How can a nanobody cover a surface where greasy side chains lie among charged ones and exposed backbone, without leaving polar groups stripped of water and unpaired? That was the problem posed by this site, formed from strands, loops and a helix of the DUF167 domain-containing protein of Anaerolinea thermolimosa. All structures and effects on binding described here were predicted by computer, and none was measured at the bench.

Target sequence: MKMRKNKASRFHDGQAGAAITVSVTQNASRNEIHAVQENGLIEVRLTEKNPGRVNEALLAFLGGILGGAAHPLEIVAGIQSSEKLVTILGLSAEQVQEKILAQIPHQ

Starting nanobody: QVQLQESGGGLVQAGGSLRLSCAASGSISSDDPVTWYRQAPGKQREWVATMFSSGRLSYASSVEGRFTLSRDNAKNTVYLQMNSLKPEDTAVYYCNLQQGFRNYWGQGTQVTVSS

Here is the predicted structure of the unmutated complex.
Amino acid sequence: MKMRKNKASRFHDGQAGAAITVSVTQNASRNEIHAVQENGLIEVRLTEKNPGRVNEALLAFLGGILGGAAHPLEIVAGIQSSEKLVTILGLSAEQVQEKILAQIPHQ
Amino acid sequence: QVQLQESGGGLVQAGGSLRLSCAASGSISSDDPVTWYRQAPGKQREWVATMFSSGRLSYASSVEGRFTLSRDNAKNTVYLQMNSLKPEDTAVYYCNLQQGFRNYWGQGTQVTVSS
């Protein structure tokens, strides 16, 4: 029996993972997940004011939500854009969804 | 469920062009993000280009100016037009569609660029 033709679980060499898209607003009053759109776009607000440090701040913030060093994160697209593609190793899409939605006050 | 099928790969001489297609079936939206990746033998999978939900296009520096994303909503298909191909572009190309938190992948299409 052939495996199903879905390769989603092999995104990053040797381990299942998930990908999310985020829209970052910097220079906000606090770090927060502001909202998640119906298409899955995650609206993130960060206090960081320096454009050169926004990516580091984003990864630190998301890392704290998604389990830190156990689940490596990488910004793979949108390095110099507010819209970014971020990949997470070792979590399923459902696990990522649960953790992100828990950060929004009115789940 | 969403299923993706890549097509359009093949053998081409350096300097040539190919257009890859990523056709989606199932319940999809024109603002579901679509990303192309590629993987050469013995190398890690590499990001190539993304069409974000906003319609913003982003390209890896190695392909910017040579590759162009576009979409045909009537056919639920995203295209990657690849011009000025180089041997370094040789790889299996995969498309990915994000729907909410779910990720869907195609099986890949081989692109081989001869010198």
């Amino acid at each position: 029996m052939k495996m199903r033709k879905n390769k989603a679980s092999r995104f990053h060499d040797g381990q299942a993972g998930a990908a999310i898209t985020v829209s970052v607003t910097q220079n906000a009053s606090r770090n927060e997940i502001h909202a998640v759109q119906e298409n899955g776009l995650i609206e993130v607000r960060l206090t960081e004011k320096n454009p050169g440090r926004v990516n580091e701040a984003l990864l630190a913030f998301l890392g704290g939500i998604l389990g830190g060093a156990a689940h490596p994160l990488e910004i793979v697209a949108g390095i110099q854009s507010s819209e970014k593609l971020v990949t997470i190793l070792g979590l399923s899409a459902e696990q990522v969804q649960e953790k992100i939605l828990a950060q929004i006050p009115h789940q | 469920q969403v299923q993706l099928q890549e097509s359009g790969g093949g053998l081409v001489q350096a300097g040539g062009s190919l257009r890859l297609s990523c056709a989606a079936s199932g319940s999809i939206s024109s603002d579901d993000p679509v990303t192309w990746y590629r993987q050469a033998p013995g190398k890690q999978r590499e990001w190539v280009a993304t069409m974000f939900s906003s319609g913003r296009l982003s390209y890896a520096s190695s392909v910017e100016g040579r590759f162009t994303l576009s979409r045909d909503n009537a056919k639920n298909t995203v295209y990657l037009q690849m011009n000025s191909l180089k041997p370094e572009d040789t790889a299996v190309y995969y498309c990915n569609l994000q729907q909410g938190f779910r990720n869907y992948w195609g099986q890949g299409t081989q692109v081989t660029v001869s010198s």

Residues were numbered sequentially along each chain, not by an antibody scheme. At the start, the binder's CDR2 lay against the target's strands and its CDR3 reached toward the helix, while framework residues Trp47 and Trp105 rested on target Val76 and Ala77 and on target Phe11, respectively. Each mutant was made from the best design so far and compared with it, and all substitutions were in the binder.

The first mutant, phenylalanine 101 to serine, ranked far lower. The CDR3 ring had nestled among target Ile20, Val36, Ile42, Val96, Gln97 and Ile100, and with serine no reliable complex emerged. A small polar side chain presumably left this largely hydrophobic pocket unfilled.

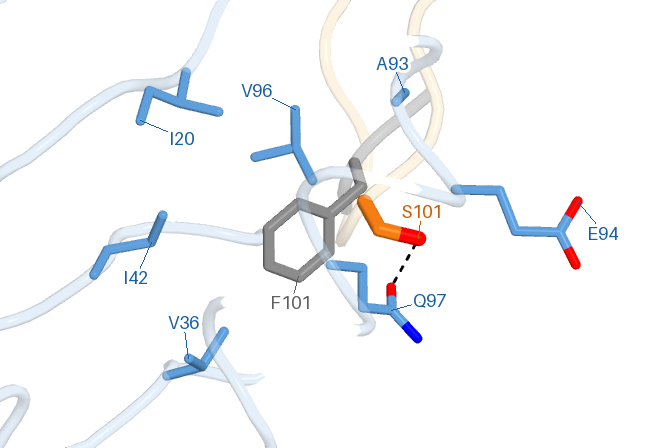
Phenylalanine 101 to serine near target Ile20, Val36, Ile42 and Val96, with the old side chain gray, the new one orange and target residues blue. Each close-up shows one of several predicted models, with close polar atoms joined by dashes; the text counts only contacts that most of the models share.

Changing phenylalanine 52 to aspartate was predicted to be severely damaging. This CDR2 ring had covered target Thr21, Ala77, Glu83, Lys84 and Leu85, and the mutant could not be placed with confidence. Aspartate probably supplied too little nonpolar surface, besides bringing a negative charge near target Glu83.

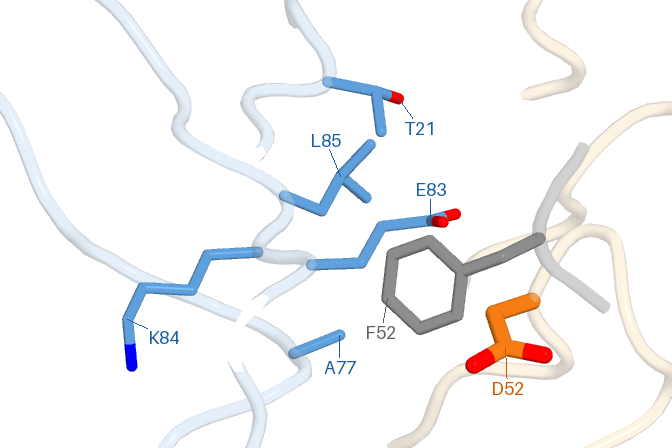
Phenylalanine 52 to aspartate, with target Thr21, Ala77, Glu83, Lys84 and Leu85.

Serine 53 to threonine was predicted to be tolerated, with no real gain. The CDR2 serine had only grazed the target, whereas threonine made a hydrogen bond to target Glu83 involving backbone. Binder Gln98 also gained a hydrogen bond to target Thr21, but binder Pro33 lost its contact there, so the changes may have cancelled. Serine stayed.

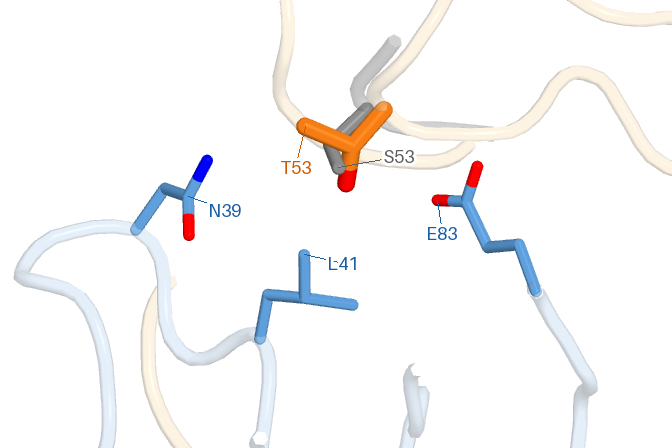
Serine 53 to threonine, with target Asn39, Leu41 and Glu83.

With glutamine 98 changed to methionine, the modelled interface improved. In CDR3, glutamine had touched target Ala19 and hydrogen-bonded to its backbone. Methionine gave up that bond but lay across target Ala19, Ile20, Thr21 and Leu85, suggesting that a flexible nonpolar chain suited this strand surface better than an amide. This became the best design so far.

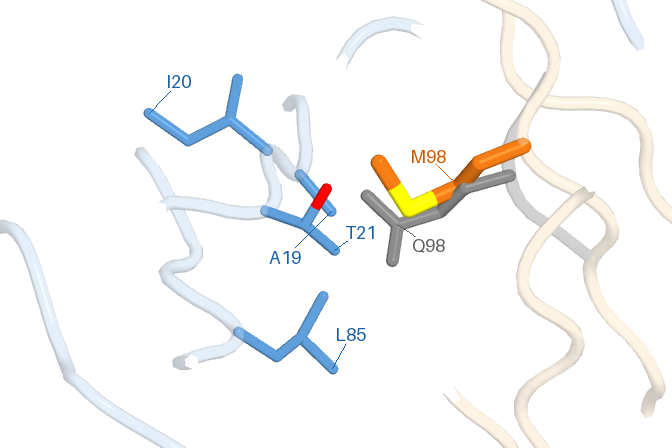
Glutamine 98 to methionine, with target Ala19, Ile20, Thr21 and Leu85.

A mutant combining glycine 100 to glutamate with phenylalanine 101 to leucine came out far behind in the prediction. The binder shifted, and glutamate only brushed target Glu38, Asn39, Gly40 and Gln97. Leucine kept part of the pocket and reached target Leu101, but lost target Ile20 and Val96. Poorer filling, repulsion from target Glu38 or both could have been responsible.

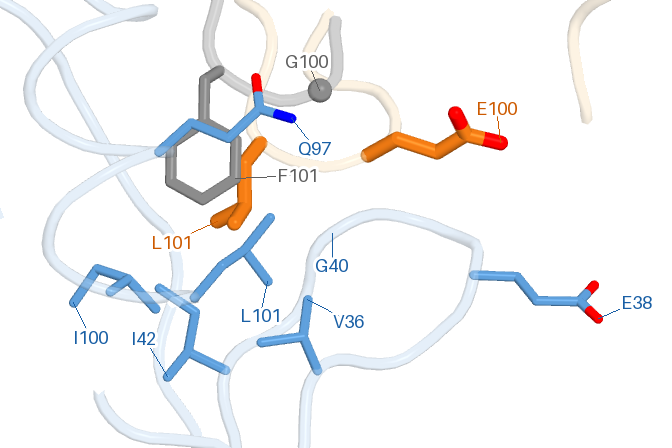
Glycine 100 to glutamate and phenylalanine 101 to leucine, with target Val36, Glu38, Ile42 and Ile100.

Arginine 56 to threonine left the ranking essentially unchanged and was not kept. The CDR2 arginine's hydrogen bond to target Ser81 gave way to a marginal contact with target Glu83, implying that the bond contributed little.

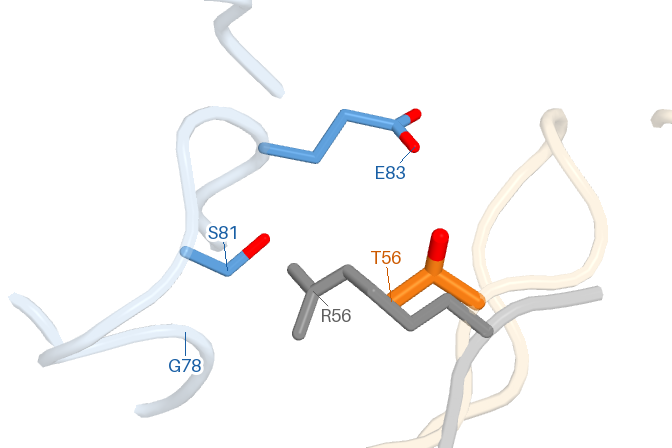
Arginine 56 to threonine, with target Gly78, Ser81 and Glu83.

Replacing serine 58 with aspartate was predicted to be advantageous. Serine had scarcely reached target Ala77 and Gly78, but aspartate hydrogen-bonded to the backbone of Gly78. Its carboxylate was probably a good acceptor for an exposed amide in this target loop. Asp58, in CDR2, joined Met98 in the best design so far.

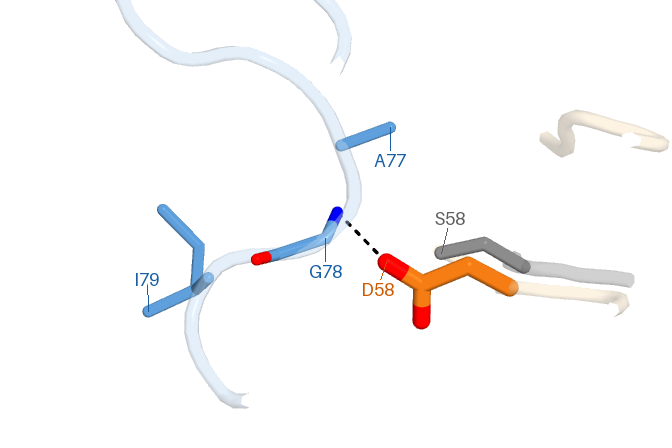
Serine 58 to aspartate, with target Ala77, Gly78 and Ile79.

The phenylalanine 101 to tyrosine mutant was predicted to bind much more weakly. Tyrosine lay against target Ala93 and Gln97 and lost all the aliphatic partners of the original ring. The pocket apparently could not accommodate an added hydroxyl, which is costly to bury without a partner.

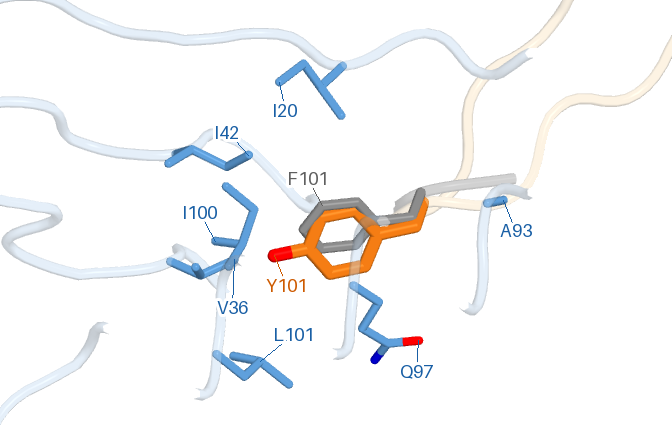
Phenylalanine 101 to tyrosine, with target Ile20, Val36, Ile42, Ala93 and Gln97.

Threonine 50 to alanine together with asparagine 103 to arginine ranked far lower. In CDR2, alanine retained threonine's faint contact with target Ala77 but not that with target Leu85. In CDR3, arginine pressed against target Ala19, which asparagine had only skimmed in this comparison. These small changes did not explain so large a loss.

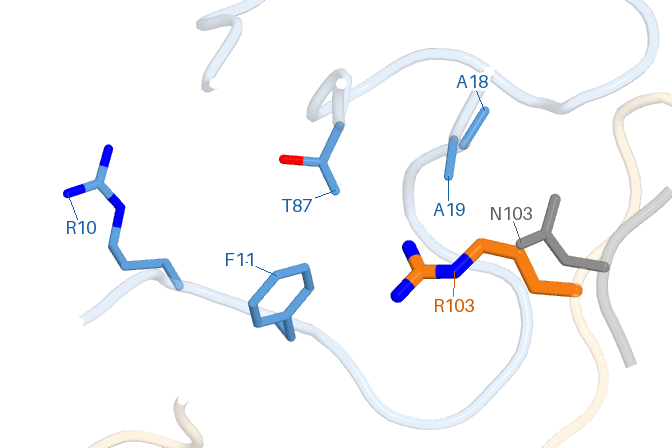
Asparagine 103 to arginine, with target Arg10, Phe11, Ala18 and Ala19.

The modelled interface deteriorated sharply when phenylalanine 52 became methionine. The new side chain kept target Glu83 and Lys84 but lost Thr21, Ala77 and Leu85, and binder Phe101 slipped off target Val96. New contacts from binder Ser53 to target Glu83 and binder Tyr94 to target Phe11 did not compensate. Hydrophobicity alone seemed insufficient without the ring's broad, flat shape.

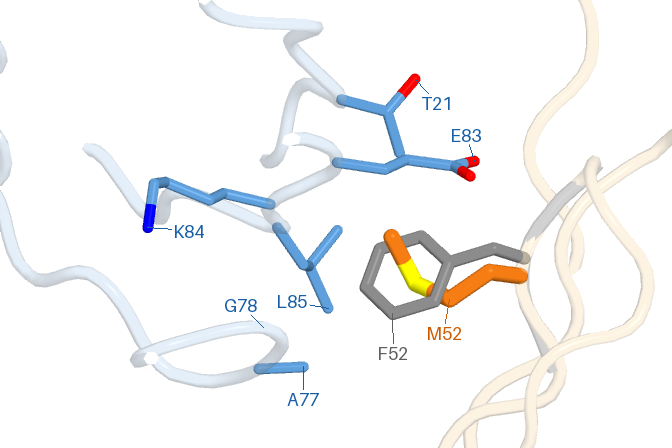
Phenylalanine 52 to methionine, with target Thr21, Ala77, Glu83, Lys84 and Leu85.

Pairing threonine 35 to phenylalanine with arginine 56 to glutamine was predicted to be strongly damaging. Glutamine preserved the hydrogen bond to target Ser81, though not arginine's packing there. The new CDR1 ring touched target Leu85, as threonine had, but binder Met98 lost that contact. Since position 56 had tolerated threonine, crowding at position 35 was the likelier cause, although it was not tested alone.

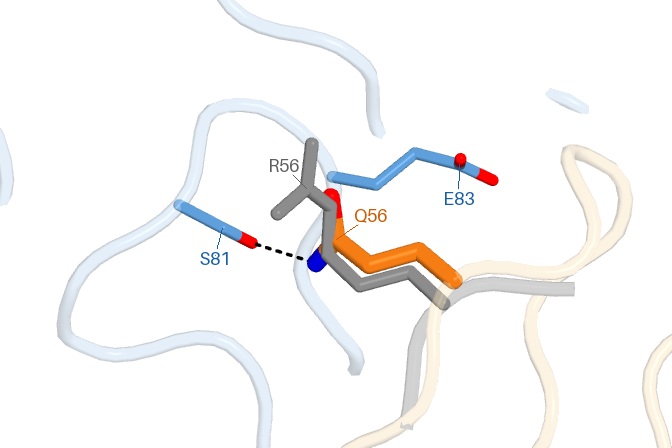
Arginine 56 to glutamine, with target Ser81 and Glu83.

Leucine 57 to methionine with glycine 100 to tyrosine came out ahead in the prediction. Neither side chain at position 57 held a lasting contact. Tyrosine kept glycine's backbone-to-backbone hydrogen bond with target Asn39 and added packing against target Val36, Glu38, Gly40 and Gln97, while binder Arg102 gained a salt bridge to target Glu94. The contacts pointed to the ring covering unused surface beside the pocket, though the two effects were not separated. Both substitutions entered the best design so far.

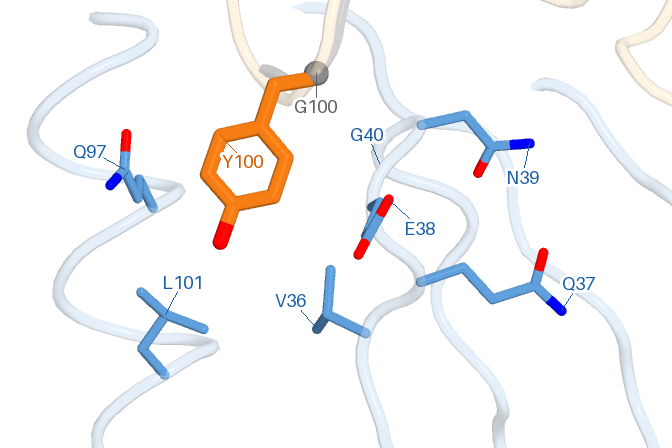
Glycine 100 to tyrosine, with target Val36, Glu38, Asn39, Gly40 and Gln97.

The double reversion of methionine 98 to glutamine and tyrosine 100 to glycine ranked lower. Glutamine touched target Ile20 and hydrogen-bonded to Thr21 but lacked methionine's packing on Ala19 and Leu85. Glycine retained only the backbone bond to target Asn39. This supported the combined value of the two larger side chains, which were kept.

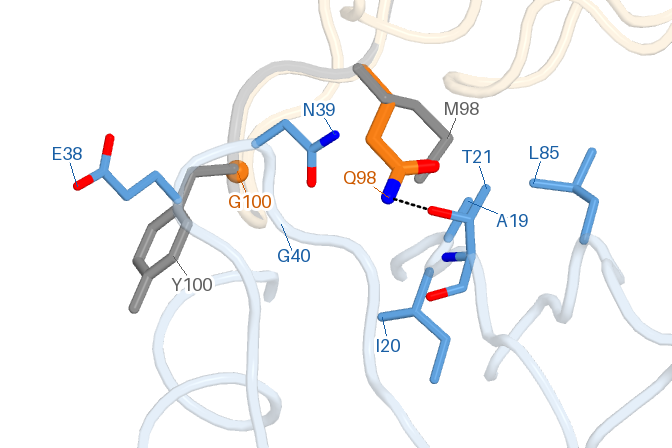
Methionine 98 to glutamine and tyrosine 100 to glycine, with target Ala19, Thr21, Asn39 and Leu85.

A mutant carrying phenylalanine 52 to methionine and asparagine 103 to phenylalanine was predicted to bind far more weakly. Methionine again held only target Glu83 and Lys84, and the new ring traded asparagine's hydrogen bond to the target Ala19 backbone for packing on Ala18 and Ala19. Binder Gln39 gained a hydrogen bond to target His12, but binder Pro33 and Met98 both lost target Thr21, and Met98 also lost Leu85. The earlier result with Met52 alone suggested that it could account for much of the decline.

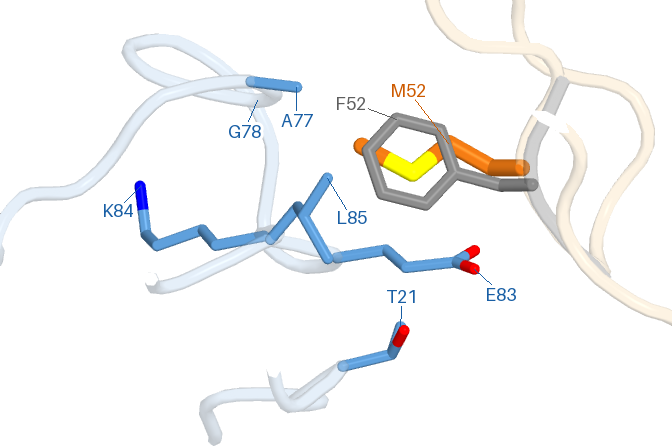
Phenylalanine 52 to methionine, with target Thr21, Ala77, Glu83, Lys84 and Leu85.

Phenylalanine 52 to tyrosine also fell far behind in the prediction. Tyrosine hydrogen-bonded to the target Gly78 backbone and kept Glu83 and Leu85, but lost Thr21, Ala77 and Lys84. Satisfying the hydroxyl may have drawn the ring off its seat.

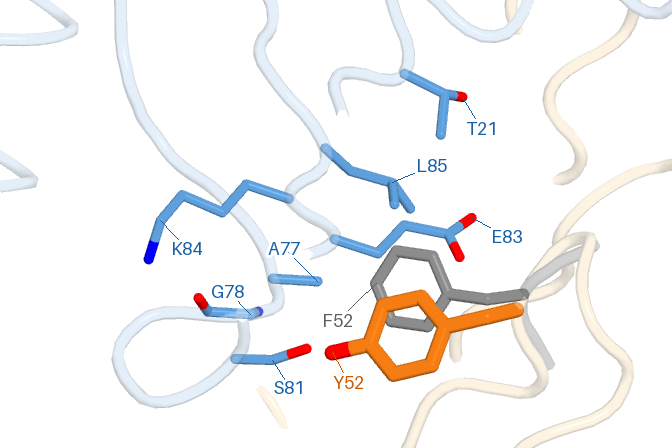
Phenylalanine 52 to tyrosine, with target Thr21, Ala77, Gly78, Glu83 and Leu85.

Changing phenylalanine 52 to serine was predicted to be highly damaging, and gave no dependable binding arrangement. Because serine is neutral, losing the ring's coverage of the target strands seemed enough to explain the earlier aspartate result without invoking charge.

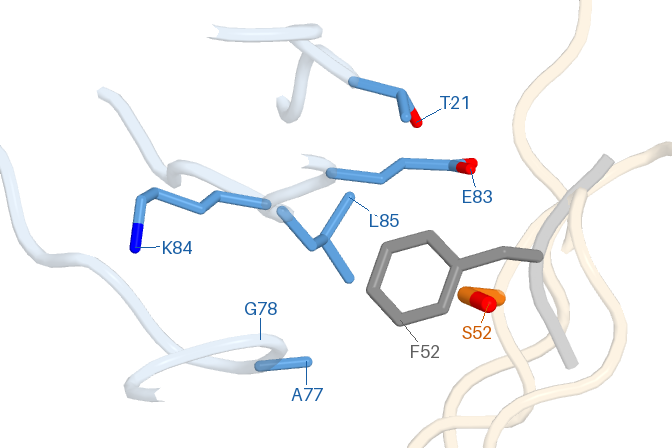
Phenylalanine 52 to serine, with target Thr21, Ala77, Lys84 and Leu85.

Phenylalanine 52 to tyrosine combined with phenylalanine 101 to alanine ranked far lower, and the binder could not be confidently positioned. Tyr52 had already been costly alone, and alanine was presumably too small for the pocket around target Ile20, Ile42 and Val96.

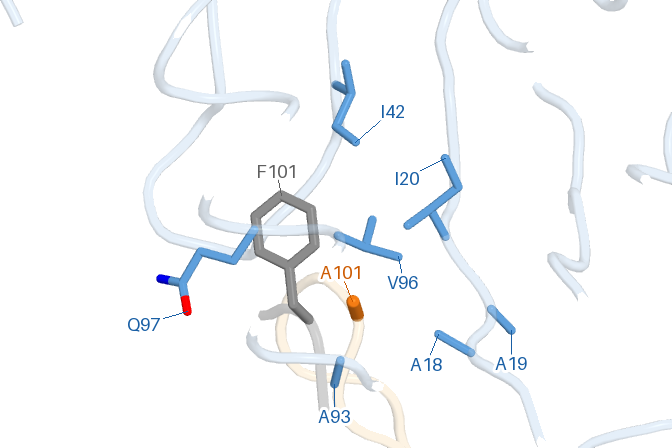
Phenylalanine 101 to alanine, with target Ile20, Ile42, Val96 and Gln97.

The best design overall carried four substitutions: leucine 57 to methionine, serine 58 to aspartate, glutamine 98 to methionine and glycine 100 to tyrosine. It ranked far higher than the start, with a confidently predicted interface.

Final nanobody: QVQLQESGGGLVQAGGSLRLSCAASGSISSDDPVTWYRQAPGKQREWVATMFSSGRMDYASSVEGRFTLSRDNAKNTVYLQMNSLKPEDTAVYYCNLMQYFRNYWGQGTQVTVSS

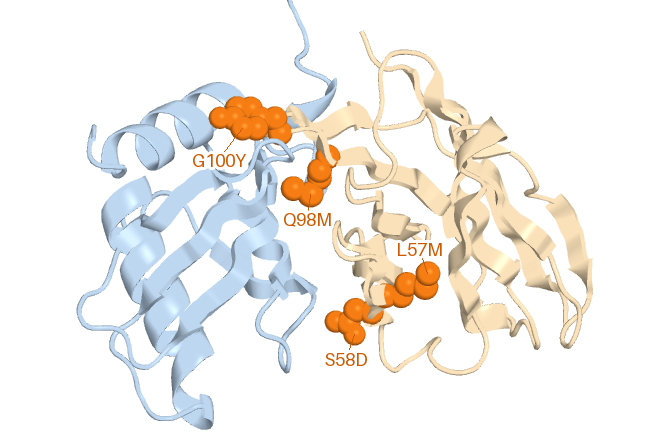
The whole final complex, with the target pale blue, the binder pale orange and the side chains that differ from the start as orange spheres.

For this target, the predictions favored two phenylalanine anchors on the binder: Phe52 across the strand surface around target Thr21, Ala77 and Leu85, and Phe101 in the pocket between the strands and helix. Around them, they favored a flexible nonpolar chain at binder position 98, a carboxylate at 58 facing the target Gly78 backbone, and probably a tyrosine at 100 with the backbone bond to target Asn39 intact. Binder positions 53 and 56 each accepted threonine without benefit, while larger residues at 35 and 103 remained suspect, having appeared only in damaging pairs. The changes most clearly to avoid were shrinking either anchor, making it aliphatic or giving it a hydroxyl, even when a new hydrogen bond came in return.